# Side-chain swaps in a minibinder against an archaeal serine hydrolase family protein

A loop tryptophan was the most distinctive residue of the site on this target, an archaeal serine hydrolase family protein. A tyrosine, a phenylalanine and several aspartates completed much of the surface.

Target sequence: MNWYKKSKNSSIKFVLVHGWDGGPDKDWFPWLAKELGKKGFGVINMSMPSPSTPTKNQWVKHLQDHIEPLSNTIFVAHSLGCICVLRYLESIDKKIKFAIFVAPYIENEKQYKTVSSFFHGDINWKKIKNNCPNIYTICSDNDPFVSVSQCSEIEKRFGSGCKIVKGKGHFDSSDGVEKIPEIIDILQG

Starting 90-residue minibinder: MKRLSKEEINQMFNDVKAMYFAVKDKAPSSKNPEDAEAEIYEVFYPYLKKYKIKDLERLLKKLEKQSSKDSRIARIIAILKKILEELKKK

All structures and outcomes here came from computational prediction, and none from an assay. Each step made one or more swaps in the binder's parent sequence, the best design up to that point, and was compared with it.

## 1. A18V

Model output for A18V indicated improved binding to the target. In binder helix 1, alanine had only grazed target Y112, P144 and F145, whereas valine packed against P144 and F145. Its two extra methyl groups probably filled space along this nonpolar patch. A18V entered the parent sequence.

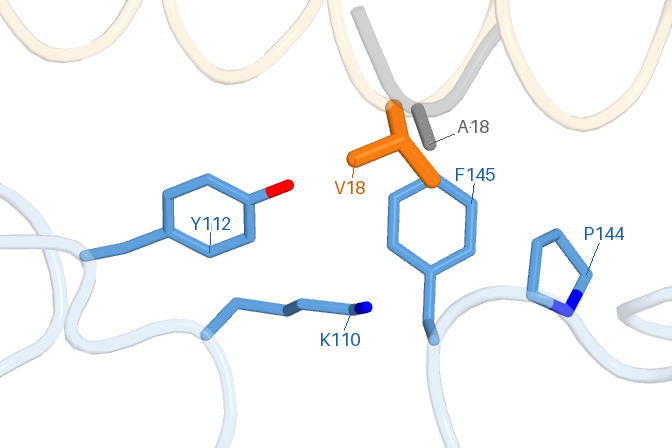
A18V near target Y112, P144 and F145, with the old side chain gray, the new one orange and target residues blue. Only one of the repeated predictions is pictured each time, with dashes for its possible hydrogen bonds; the discussion ignores those that don't recur across predictions.

## 2. N14L/V18Y

The N14L/V18Y variant was predicted to bind much worse, could not be placed reliably, and was dropped. In helix 1, binder N14 had hydrogen-bonded to the backbone of target N142 and rested on P144. Leucine cannot form that bond, and tyrosine may have been too large for the space valine filled.

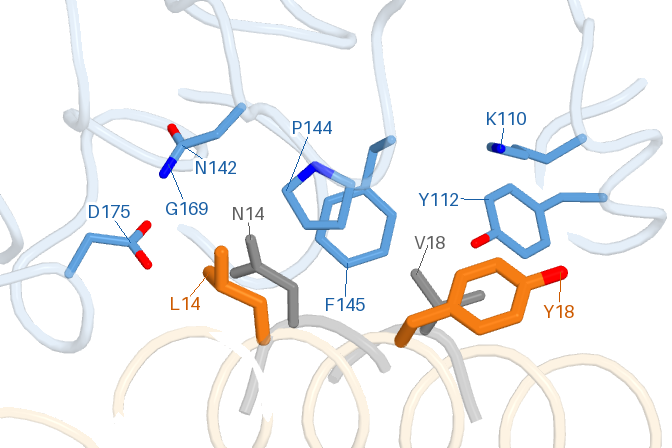
N14L and V18Y near target Y112, N142, P144 and F145.

## 3. K17H

With K17H, predicted affinity was lost. The helix 1 lysine had formed salt bridges with target D172 and D175 and a hydrogen bond with S174. Histidine kept the packing on target F145 and hydrogen-bonded to D172, but was probably too short and too weakly charged to serve both aspartates. New packing by binder Q66, R72 and I73 did not compensate, so K17 stayed.

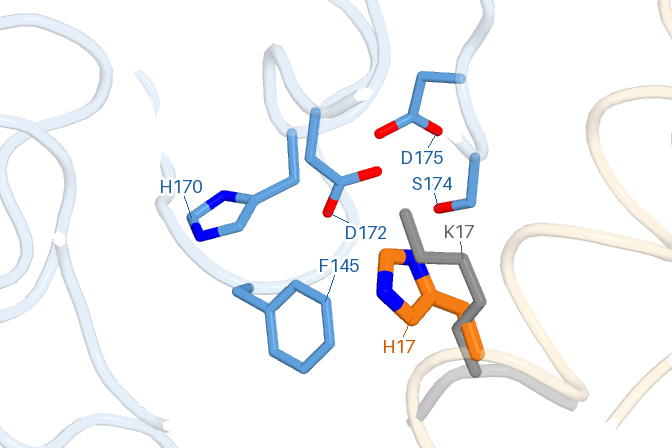
K17H near target F145, D172, S174 and D175.

## 4. K17H/D70V/R72N

Model output for K17H/D70V/R72N showed severely impaired binding and no dependable pose. Binder R72, in helix 4, had formed a salt bridge with target D27. Binder loop residue D70 had sat near the like charges of target D27 and D172, but also touched S173 and hydrogen-bonded to the S174 backbone. K17H alone had cost less, so one or both added swaps apparently deepened the loss. None was kept.

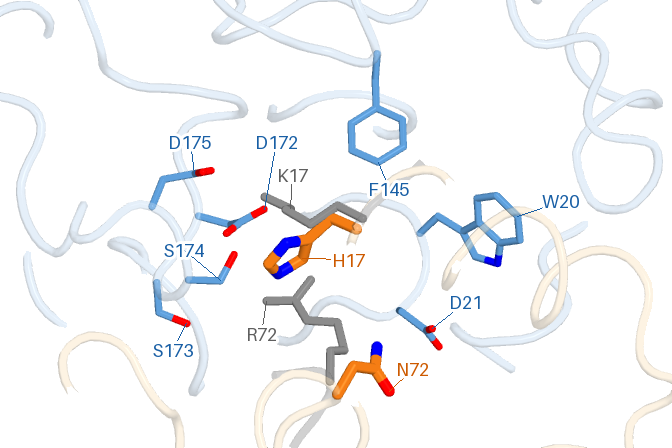
K17H and R72N, laid onto the parent's pose, near target D21, F145, D172 and D175.

## 5. F13H/F21L/S71N

The F13H/F21L/S71N variant was predicted to bind better and became the parent sequence. In helix 1, histidine still packed on target S174, and leucine still met target W20, Y112 and F145, so that aromatic cluster did not require a ring opposite it. Position 71, in helix 4, made no lasting contact either way. Binder D25 gained packing on target W20, while binder D70 lost both its unfavorable approach to target D172 and its bond to the S174 backbone. No single swap could be credited.

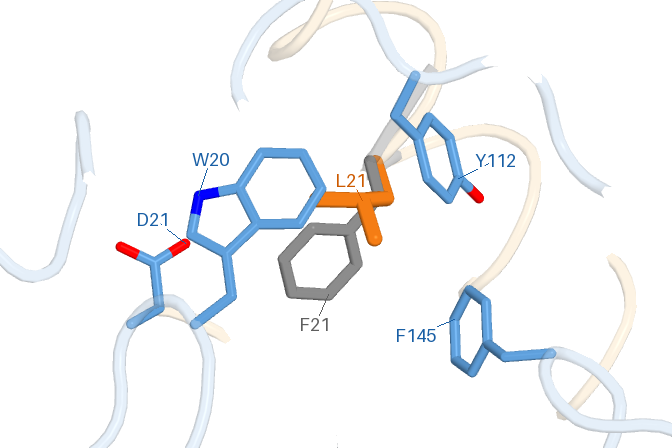
F21L near target W20, D21, Y112 and F145.

## 6. N14H/Q66F

With N14H/Q66F, predicted affinity fell sharply, and the docking became uncertain. Binder N14 had bonded to the backbone of target N142, and binder Q66, in helix 3, had lain against target G176. Either ring may have fitted poorly where an amide had been. The pair was discarded.

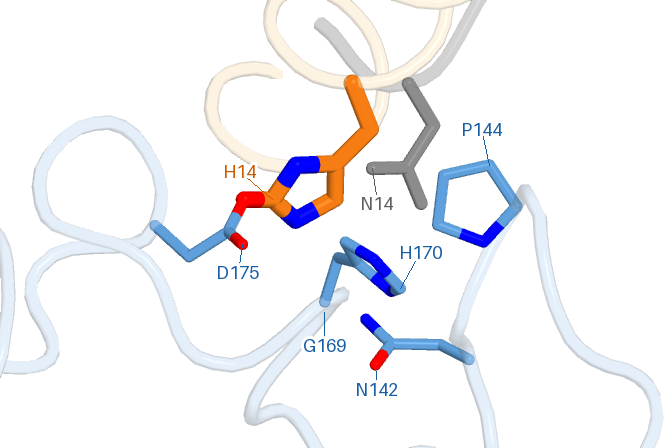
N14H near target N142, P144 and H170.

## 7. K17F/D25M

Model output for K17F/D25M showed greatly impaired binding, without a trustworthy pose. Phenylalanine removed the charge facing target D172 and D175. Methionine replaced a helix 1 aspartate that had packed on target W20, Y112 and K113 and hydrogen-bonded to the K113 and T114 backbone and the T114 side chain. Losing either polar anchor could have explained the result, and both were retained.

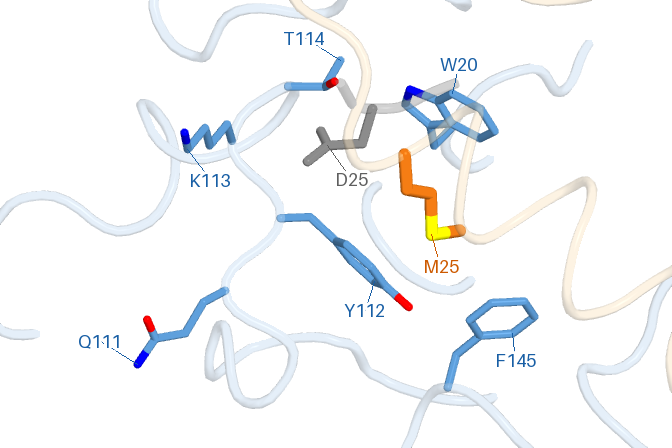
D25M near target W20, Y112, K113 and T114.

## 8. D25Y/Q66T

The D25Y/Q66T variant was predicted to bind far worse, again with no reliable placement, and was set aside. Tyrosine probably could not mimic a compact carboxylate accepting hydrogen bonds from the target K113–T114 loop. Threonine also shortened the side chain that had reached target G176, so the cause remained ambiguous.

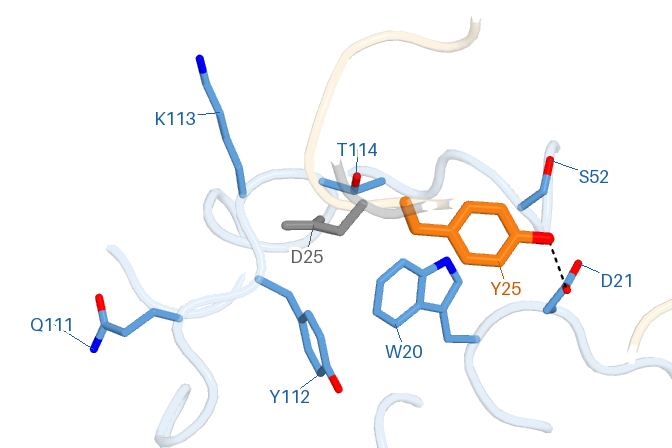
D25Y near target W20, Y112, K113 and T114.

## 9. Q66E

Q66E alone brought a large loss of predicted affinity. Glutamate packed on target S174 rather than G176. Binder K17 lost its packing on target F145, and binder D70 drew away from target D27 and lost a hydrogen bond to S173. Glutamate and glutamine are similar in size, so negative charge near target D172 and D175 was the likely problem. Q66 stayed.

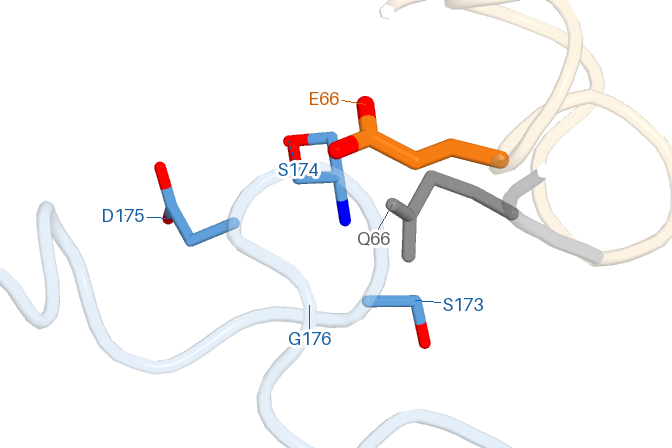
Q66E near target S173, S174, D175 and G176.

## 10. A22P

Model output for A22P indicated strongly impaired binding, with no settled pose. The alanine had only brushed target Y112, so lost contact explained little. Proline lacks a backbone amide hydrogen and probably distorted helix 1 between binder L21 and D25. It was not adopted.

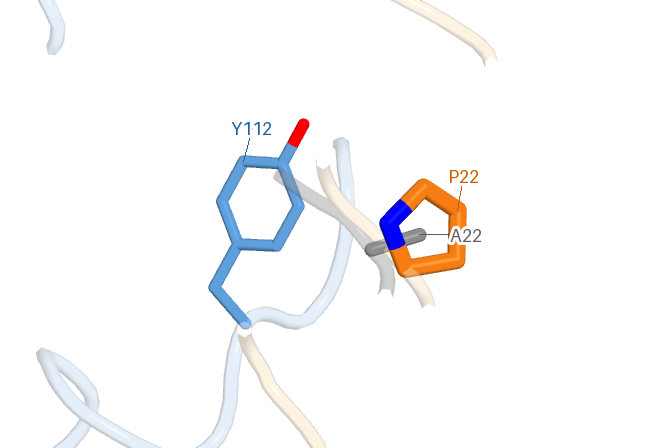
A22P near target Y112.

## 11. H13Q/K62Q/L63Y

The H13Q/K62Q/L63Y variant was predicted to bind worse and was dropped. Glutamine at binder position 13 traded packing on target S174 for a hydrogen bond to its backbone. In helix 3, positions 62 and 63 lost their faint contact with the same serine, and binder D70 lost its bond to target S173. The new bond apparently did not offset these small losses.

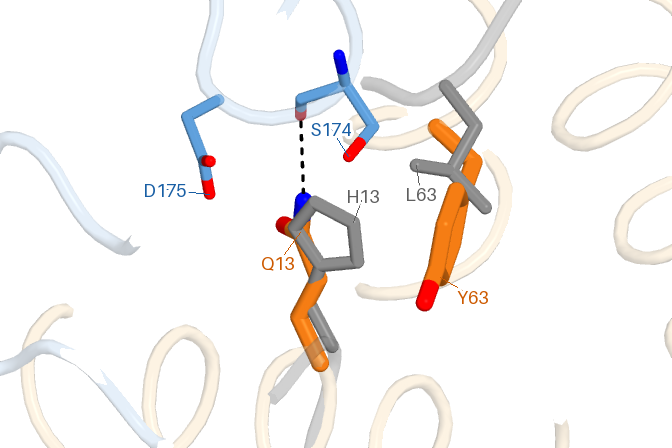
H13Q and L63Y near target S174 and D175.

## 12. P28I/I73F

As a result of P28I/I73F, predicted affinity was gained. Isoleucine, in helix 1, lightly touched target S52, T53 and T114, where proline had made no stable contact. Phenylalanine, in helix 4, packed on target D172 and S174 instead of S173 and S174. Binder S29, S67 and R72 gained packing on target K113, S174 and K26, respectively. A more regular helix, a broader side chain, or both may have helped. Both swaps joined the parent sequence.

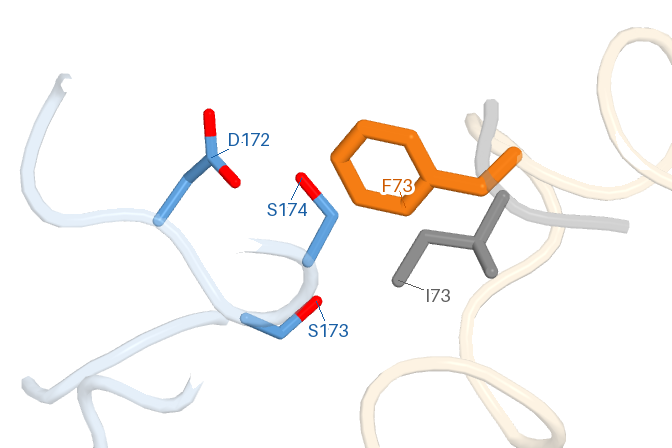
I73F near target D172, S173 and S174.

## 13. K24M/R72F

Model output for K24M/R72F showed impaired binding. Binder K24, in helix 1, had formed a salt bridge with target D21, while binder R72 had formed one with target D27 and packed on D21 and K26. Neither nonpolar replacement held a contact, and binder S67 left target S174. This acidic edge seemed to prefer positive partners, and both were kept.

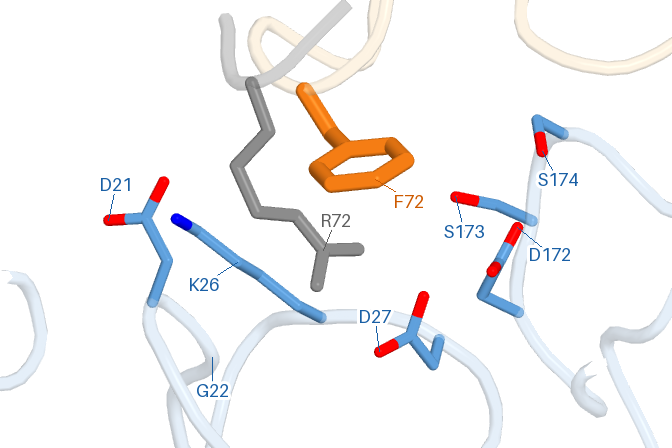
R72F near target D21, K26 and D27.

## 14. S29Q/S68G

The S29Q/S68G variant was predicted to bind about as well as the parent sequence, which was retained. In helix 1, glutamine kept the packing on target K113 and added a hydrogen bond to T114, while binder I28 settled against target T53. Binder loop position 68 made no consistent contact. The added contacts brought no net benefit, perhaps because they were peripheral.

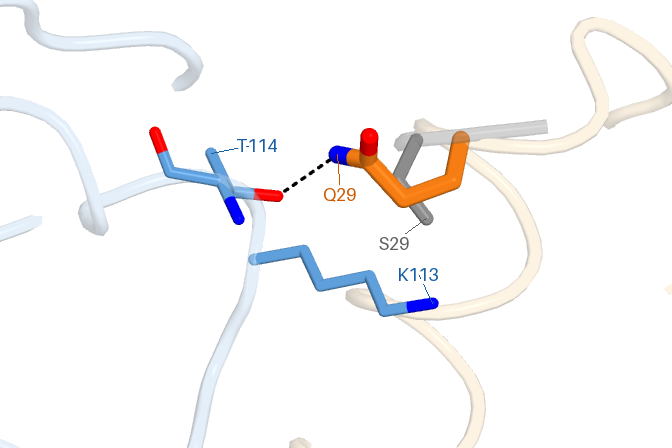
S29Q near target K113 and T114.

## 15. L21Y/S29Q

With L21Y/S29Q, predicted affinity was neither gained nor lost. Tyrosine packed on target W20, Y112 and F145, as leucine had, and hydrogen-bonded to target D21. The extra contacts of binder Q29 and I28 reappeared, but binder D25 lost its packing on target W20. Gains and losses may have cancelled, and the parent sequence stood.

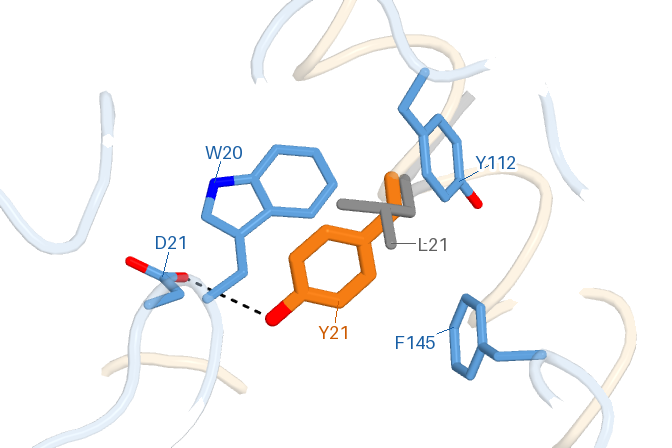
L21Y near target W20, D21, Y112 and F145.

## The final design and what the target favored

The best design came from step 12 and carried F13H/A18V/F21L/P28I/S71N/I73F. It was predicted to bind far better than the starting design, with a confidently modelled interface.

Final sequence: MKRLSKEEINQMHNDVKVMYLAVKDKAISSKNPEDAEAEIYEVFYPYLKKYKIKDLERLLKKLEKQSSKDNRFARIIAILKKILEELKKK

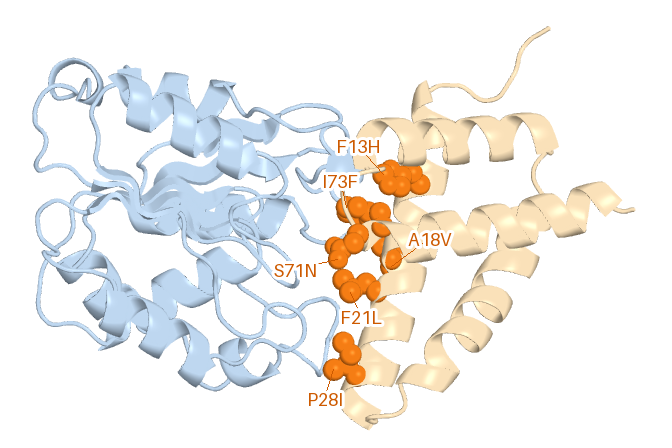
The final complex, with the target pale blue, the binder pale orange and side chains that differ from the start as orange spheres.

The predictions favored an intact helix 1 carrying both nonpolar packing and polar anchors. Valine at binder position 18 suited target P144 and F145, while leucine or tyrosine at 21 suited target W20, Y112 and F145. Lysine was preferred at binder position 17, opposite target D172 and D175. On evidence from combined swaps only, the predictions also favored binder N14 and D25 against the target backbone, and positive charge at 24 and 72 facing target D21 and D27. Around target S174, the best design placed H13, a neutral Q66 and F73.

The clearest changes to avoid were negative charge at binder position 66, proline at 22 and histidine in place of K17. Extra hydrogen bonds from positions 21 and 29 offered no net predicted gain.